# Interface edits in a minibinder against a Rieske domain-containing protein

The target is a Rieske domain-containing protein from Alphaproteobacteria, and the sequence used may represent one domain of it. The site spans strands and loops, where exposed leucine and tryptophan side chains lie among arginines and acidic residues.

Target sequence: MNTDAASYIPLLPLADMPDGSVLAVEAAGRSIMLCHFEGRIHALDNMCSHAQEPLACGRMRLGWIACPAHGARFDLETGEALTGPASDPIATYAVRVVDGMIEVAI

Starting binder, 78 residues: QKEEDFEYYSKRVDELLKEALESSAAAAYLPEAARGVKVLKRLLEEIKKAKTVEQLKDIVEDLKANIAFYKALIEEAQ

The predicted pose of the binder on its target:
Amino acid sequence: MNTDAASYIPLLPLADMPDGSVLAVEAAGRSIMLCHFEGRIHALDNMCSHAQEPLACGRMRLGWIACPAHGARFDLETGEALTGPASDPIATYAVRVVDGMIEVAI
Amino acid sequence: QKEEDFEYYSKRVDELLKEALESSAAAAYLPEAARGVKVLKRLLEEIKKAKTVEQLKDIVEDLKANIAFYKALIEEAQ
């Protein structure tokens, strides 16, 4: 069975996520981290690939999010691990803003 | 005191930036180094704009992590 078809799920108004903010949301049975960085919304898994820890409480800088447990940094655009201890990427999701609402394709 | 702290951290940033550039060059034969270089380029832009001790402290910590990334890649590849 092919489950690759994208569908966008409305999550919350863009106005509720100021630039520089990070927020965890539940969508389609997954914990998704939304990051507003330099005018763009990024959506990633809210789980560090190394420590199984939520990322949304981590520090966002310069296009990455740092896991609060051990400081693994993940690229917001690609989900790639940029520093150790993590080496596996985390999933990213397509995002759009329609009529002021942030929507994510899972 | 603030001026002395800024000068101190500015010098640390300069030292760590030199080491990060050297370490990135040493790791350049490894495709994985590109992830660290993306971070380093953003740090370079932040360094140009940094005006506060707090910003410099953040840069110092991120440069240290960047250096460690390259060294770990090289060590793993040996």

Every structure and binding outcome described here is computed rather than measured. The binder faces the site with helices 2 and 3. Each variant is made from, and compared with, the best design so far, called the baseline. All edits are in the binder, and target residues are identified as such.

## p.Asp62Gln

Asp62, in helix 3, forms salt bridges with target Arg61 and Arg73 and rests against target Trp64. Replacing it with glutamine probably impairs binding, according to the prediction, and the baseline stands. The variant cannot be placed reliably on the target, perhaps because a neutral amide is a poor substitute for a carboxylate between two arginines.

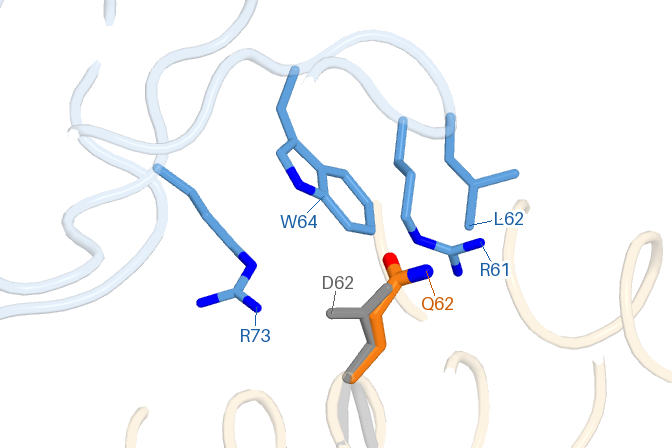
The p.Asp62Gln variant overlaid on the baseline pose, with the old side chain gray, the new one orange, and target Arg61, Leu62, Trp64 and Arg73 blue. These views use one predicted model apiece and draw its polar contacts as dashes; some don't hold up in repeat predictions, and the text doesn't count them.

## p.Glu46Asp

Glu46, in helix 2, pairs with target Arg61 and lies against target Leu62. The computed verdict on shortening it to aspartate is a roughly equivalent binder, and the edit is not adopted. Asp46 keeps both contacts, suggesting that either acid has enough reach.

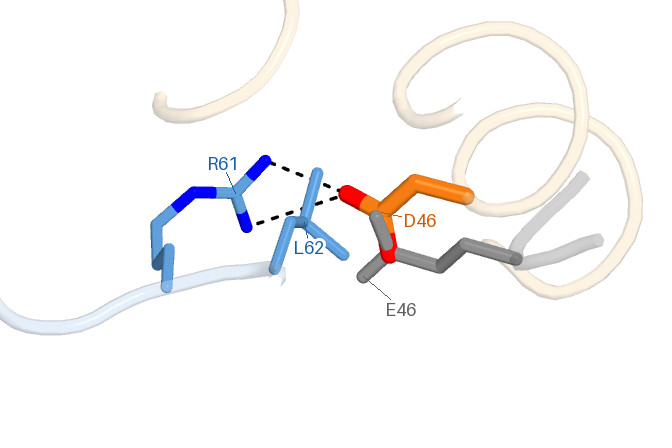
The p.Glu46Asp edit beside target Arg61 and Leu62.

## p.Arg42Val and p.Asp62Pro

Valine replaces Arg42 of helix 2, which pairs with target Glu38 and meets target Leu62 through both packing and a hydrogen bond to its backbone. Proline replaces Asp62, the partner of target Arg61, Arg73 and Trp64. Against the baseline, predicted binding is worse, and neither edit is kept. No dependable pose emerges. Lost charge pairs and distortion of helix 3 by proline are both plausible causes.

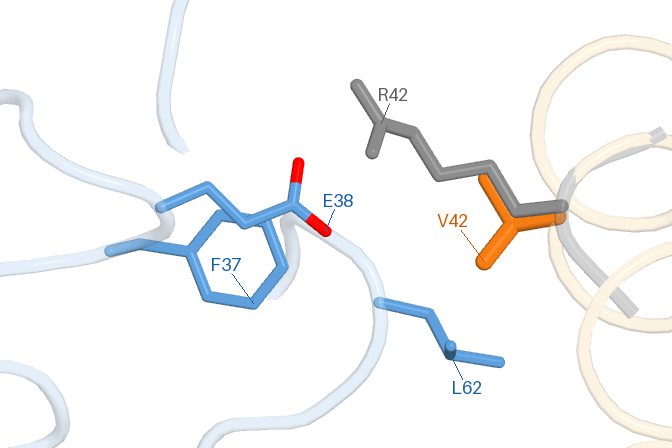
The p.Arg42Val edit overlaid on the baseline pose, with target Phe37, Glu38 and Leu62.

## p.Phe69Trp

Phe69, in helix 3, only grazes target Leu82 and Thr83. Tryptophan here is expected to improve binding greatly, and the variant becomes the baseline. Trp69 lies against target Thr83 and Gly84, while binder Arg42 gains a hydrogen bond to the backbone of target Gly63. The larger indole appears to span a gap to the loop that the phenyl ring leaves open.

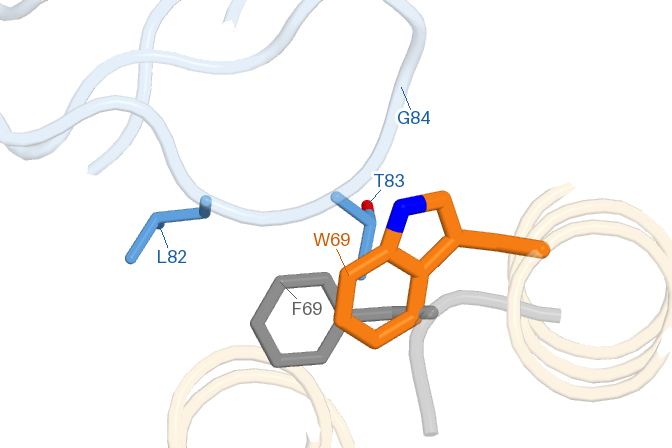
The p.Phe69Trp edit with target Leu82, Thr83 and Gly84.

## p.Asp58Asn and p.Asn66Asp

These edits move a negative charge along helix 3. Asp58 forms salt bridges with target Arg59 and Arg61, whereas Asn66 just brushes target Thr83. According to the structural model, the pair increases binding, and both edits are carried forward.

Asn58 hydrogen-bonds with target Arg59, including a backbone contact, and stays against target Arg61. Asp66 takes over the salt bridge to target Arg73 from binder Asp62. In helix 2, Arg35 gains a salt bridge with target Glu80, and Gly36 a backbone-to-backbone hydrogen bond with target Leu82. Both helices may be better seated, though neither edit can be credited alone.

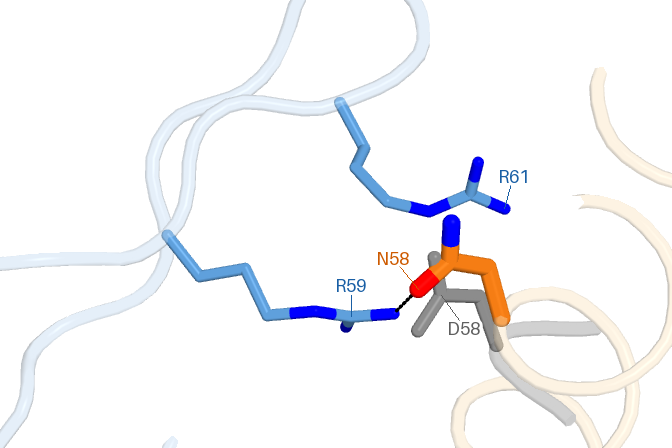
The p.Asp58Asn edit with target Arg59 and Arg61.

## p.Lys38His and p.Arg42Met

In helix 2, Lys38 now pairs with target Glu80 and touches target Leu82. Arg42 hydrogen-bonds to the backbone of target Leu62 and Gly63, pairs with target Asp75, and lies across target Leu62 and Trp64. With histidine and methionine in their places, the modelled complex weakens sharply, and the baseline stands.

His38 makes no lasting contact, and Met42 keeps only the packing. Binder Arg35 also lets go of target Glu80 and Leu82. New contacts from Arg35 to the backbone of target Ala86 and from Val39 to target Thr83 apparently cannot offset the lost polar network.

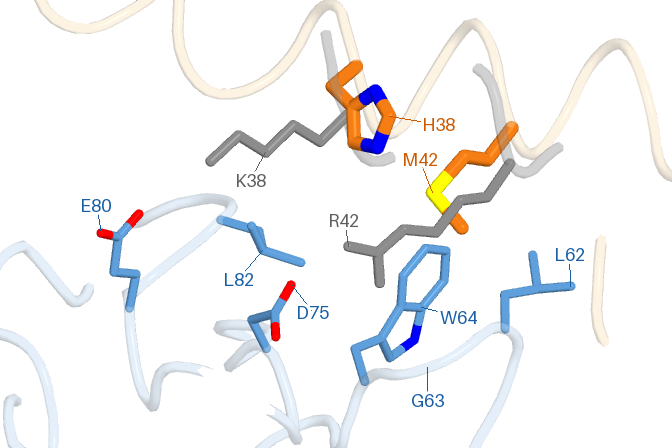
The p.Arg42Met and p.Lys38His edits with target Leu62, Gly63, Trp64, Asp75, Glu80 and Leu82.

## p.Arg42Leu and p.Glu46Met

Two charged residues of helix 2 become hydrophobic: Arg42, which engages target Leu62, Gly63, Trp64 and Asp75, and Glu46, which engages target Arg61 and Leu62. The pair probably impairs binding severely, on the computed evidence, and is set aside. The pose is uncertain, but neither new side chain can form the original salt bridges, which may explain the loss.

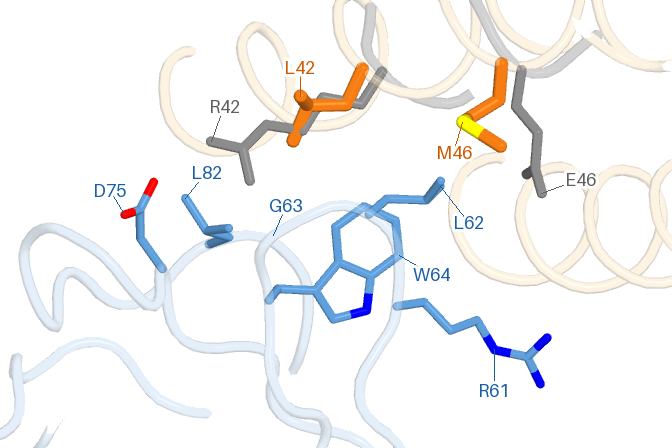
The p.Arg42Leu and p.Glu46Met edits with target Arg61, Leu62, Gly63, Trp64 and Asp75.

## p.Val39Ile and p.Arg42Tyr

Isoleucine replaces Val39, which sits in helix 2 against target Trp64 and Leu82. Tyrosine replaces Arg42, the partner of target Asp75 and the Leu62–Gly63 backbone. The predicted verdict is a greatly impaired binder, so neither edit is kept.

Ile39 adds a contact with target Arg73, and binder Lys38 switches from target Glu80 to Asp75. Tyr42 still covers target Leu62 and Trp64 but loses arginine's polar contacts. As with methionine, packing alone seems insufficient, although crowding by isoleucine may contribute.

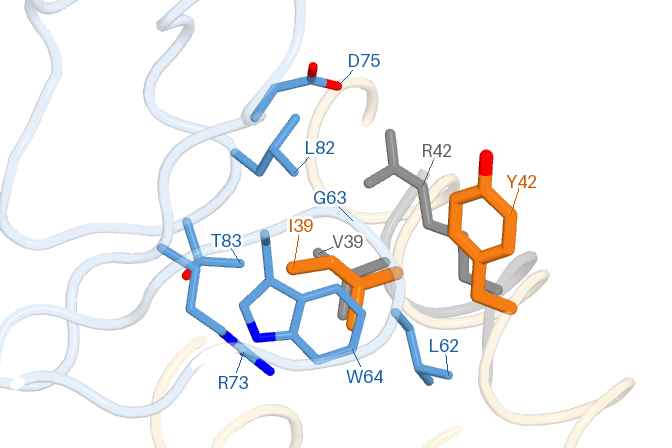
The p.Arg42Tyr and p.Val39Ile edits with target Leu62, Gly63, Trp64, Arg73, Asp75 and Leu82.

## p.Arg35Tyr and p.Asp62Leu

Arg35 lies along a target loop, pairing with its Glu80, touching its Leu82 and hydrogen-bonding to the backbone of its Ala81. Binder Asp62 now pairs with target Arg59 and Arg61. Relative to the baseline, tyrosine and leucine at these positions give far worse predicted binding and are dropped. The model finds no reliable placement, possibly because each helix loses a charged anchor.

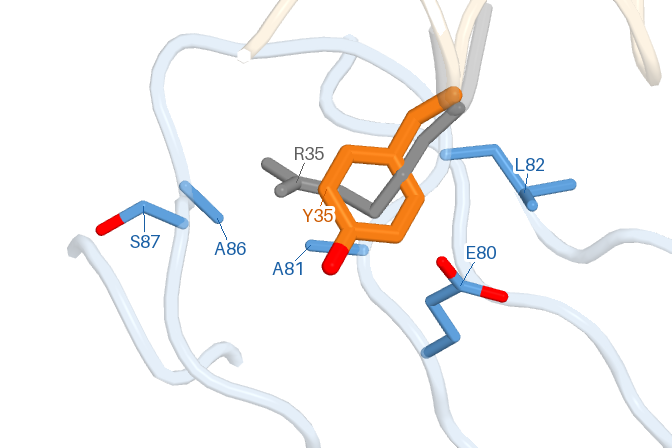
The p.Arg35Tyr edit overlaid on the baseline pose, with target Glu80, Ala81, Leu82, Ala86 and Ser87.

## p.Leu43Trp and p.Asp62Glu

Both edits enlarge a side chain. Leu43, in helix 2, nestles against target Leu62 and Trp64, while Asp62 bridges target Arg59 and Arg61. The combination is expected to weaken binding greatly, and the baseline stands. Without a trustworthy pose, the new contacts are unknown. Since charge is preserved, the bulk of tryptophan, the length of glutamate, or both may be responsible.

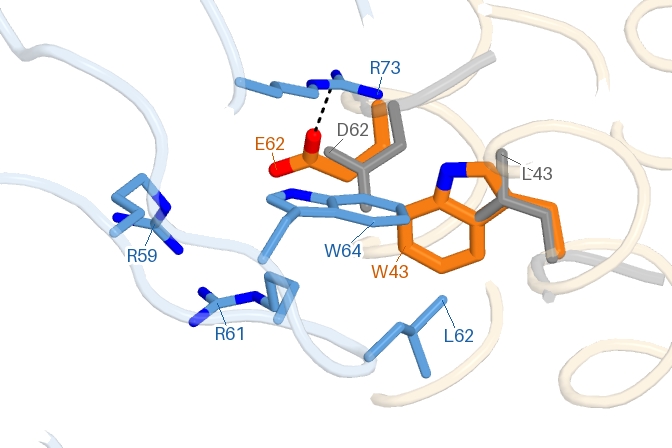
The p.Asp62Glu and p.Leu43Trp edits with target Arg59, Arg61, Leu62, Trp64 and Arg73.

## p.Glu46Val and p.Asp62Leu

Glu46 and Asp62 both pair with target Arg61, and Asp62 also pairs with target Arg59. In the structural model, replacing them with valine and leucine decreases binding steeply, and neither is retained. The binder has no well-defined position, plausibly because hydrophobic side chains would leave these arginines without countercharges.

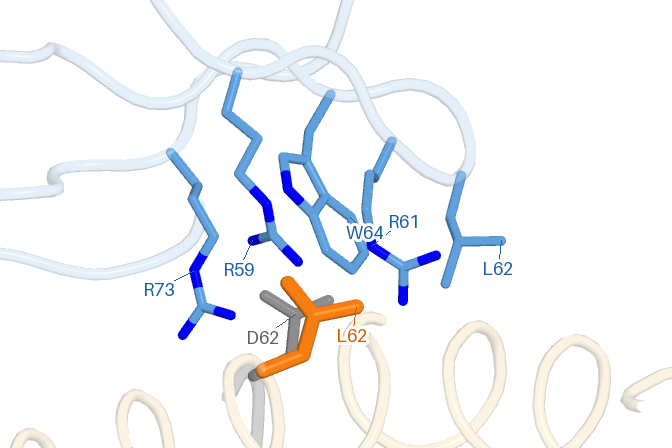
The p.Asp62Leu edit overlaid on the baseline pose, with target Arg59, Arg61, Leu62, Trp64 and Arg73.

## p.Val39Leu and p.Asn58Asp

Val39, against target Trp64 and Leu82, becomes leucine. Asn58, hydrogen-bonded to target Arg59, reverts to aspartate. Owing to these edits, the predicted complex weakens, and the baseline is unchanged.

Leu39 keeps the same partners, and Asp58 regains salt bridges with target Arg59 and Arg61. However, binder Gly36 loses its hydrogen bond to target Leu82, and Trp69 its contact with target Gly84. Leucine may hold the binder away from that loop, but its effect cannot be separated from the reversion.

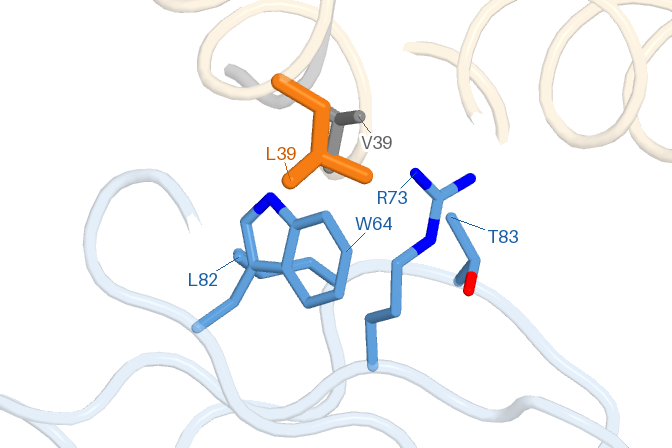
The p.Val39Leu edit with target Trp64, Arg73, Leu82 and Thr83.

## p.Lys64Glu and p.Asp66Ser

In helix 3, Lys64 has no persistent target contact, and Asp66 pairs with target Arg73. Changing them to glutamate and serine probably improves binding, by the model's estimate, and this variant becomes the baseline.

Ser66 hydrogen-bonds to target Arg73, and binder Asp62 gains a backbone hydrogen bond with that same arginine. The small serine may allow a closer fit. Glu64 finds no steady partner, but could help through longer-range attraction to the arginine-rich site.

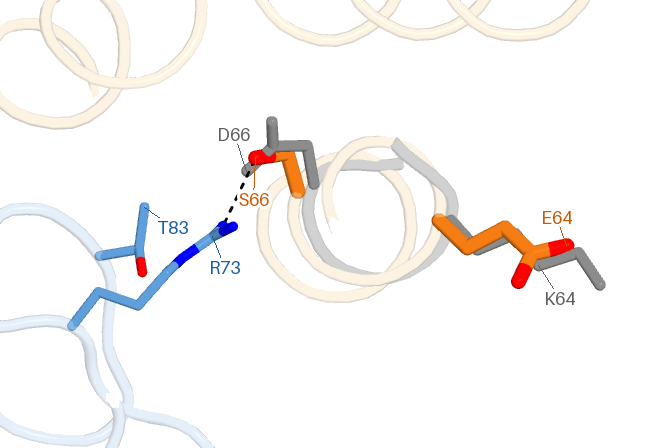
The p.Asp66Ser and p.Lys64Glu edits with target Arg73 and Thr83.

## p.Arg35Leu

This edit changes only Arg35, which contacts target Glu80, Ala81 and Leu82. The modelled verdict on leucine is a much poorer binder, so arginine stays. Leu35 merely touches target Glu80. Farther away, binder Arg42 loses its hydrogen bond to target Gly63, and Asn58 its backbone hydrogen bond with target Arg59. Arginine's hold on the loop therefore seems to help align the wider interface.

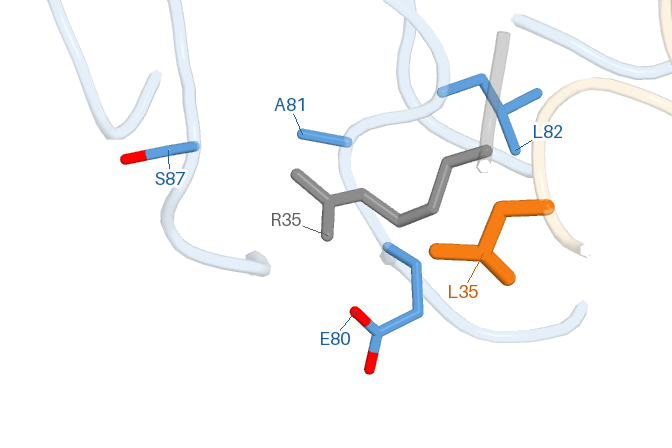
The p.Arg35Leu edit with target Glu80, Ala81, Leu82 and Ser87.

## p.Glu32Asp and p.Ser66Asp

Aspartate replaces both Glu32, a helix 2 residue without a stable target partner, and Ser66, which hydrogen-bonds to target Arg73. Compared with the baseline, computed binding is worse, and both edits are discarded.

Asp32 remains unengaged, Asp66 restores the salt bridge to target Arg73, and binder Val39 reaches target Thr83. Binder Asp62, however, loses its backbone hydrogen bond with target Arg73. This again suggests that serine fits better than aspartate at position 66, although both comparisons include a second edit.

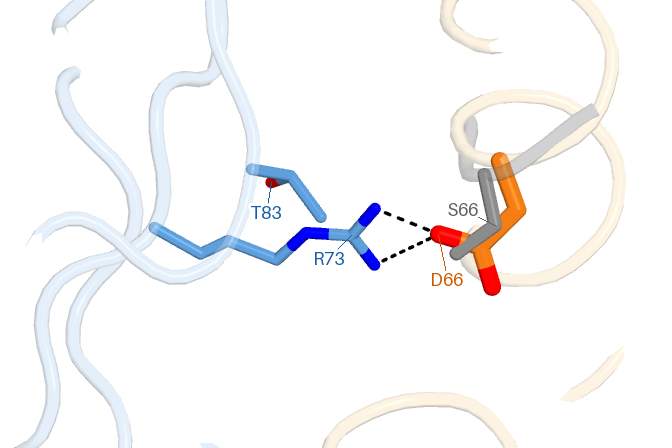
The p.Ser66Asp edit with target Arg73 and Thr83.

## p.Glu61Ile

Binder Glu61, in helix 3, lies against target Arg59 and forms a salt bridge with it. Isoleucine is expected to leave binding about as it is, and the baseline is retained. Ile61 keeps only the packing. The salt bridge may be dispensable because binder Asn58 and Asp62 also engage that arginine.

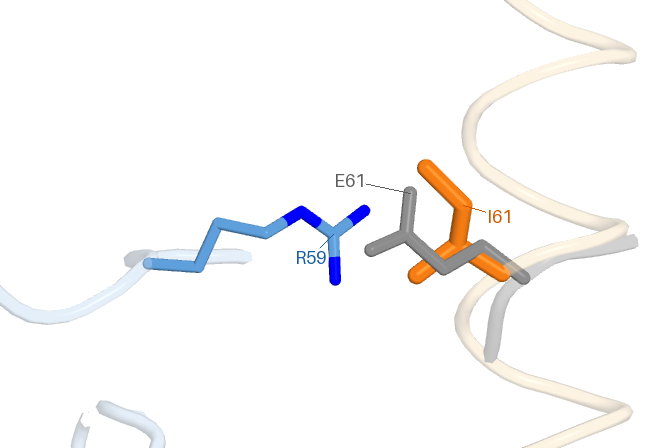
The p.Glu61Ile edit beside target Arg59.

## The resulting design

The overall best design carries p.Asp58Asn, p.Lys64Glu, p.Asn66Ser and p.Phe69Trp. It is predicted to bind far better than the starting binder, and its interface is modelled with confidence.

Final sequence: QKEEDFEYYSKRVDELLKEALESSAAAAYLPEAARGVKVLKRLLEEIKKAKTVEQLKNIVEDLEASIAWYKALIEEAQ

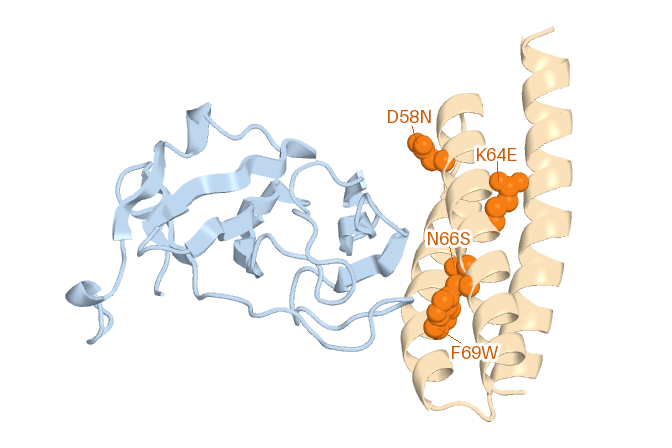
The whole final complex, with the target pale blue, the binder pale orange, and side chains that differ from the start as orange spheres.

## What the target asks of a binder

On helix 2, the predictions favor arginines at positions 35 and 42, which reach both target acids and loop backbone, with Lys38 alongside. Every variant replacing either arginine fares worse, though only position 35 is tested alone. Val39 and Leu43 cover the hydrophobic patch of target Leu62, Trp64 and Leu82. Larger residues there appear unfavorable, on evidence from paired edits.

On helix 3, the predictions favor Asp62 facing the target arginines and tryptophan at position 69 against target Thr83 and Gly84, the clearest single gain. Less certainly, they favor neutral hydrogen-bonding residues at positions 58 and 66. Elsewhere there is latitude: position 46 accepts either acid, and position 61 accepts isoleucine.

For predicted binding, the changes to avoid are replacing Asp62, trading the binder's anchoring arginines for hydrophobic or aromatic side chains, and crowding the central patch. Extra salt bridges do not ensure a gain, and the modelled interface does better when its backbone hydrogen bonds are preserved.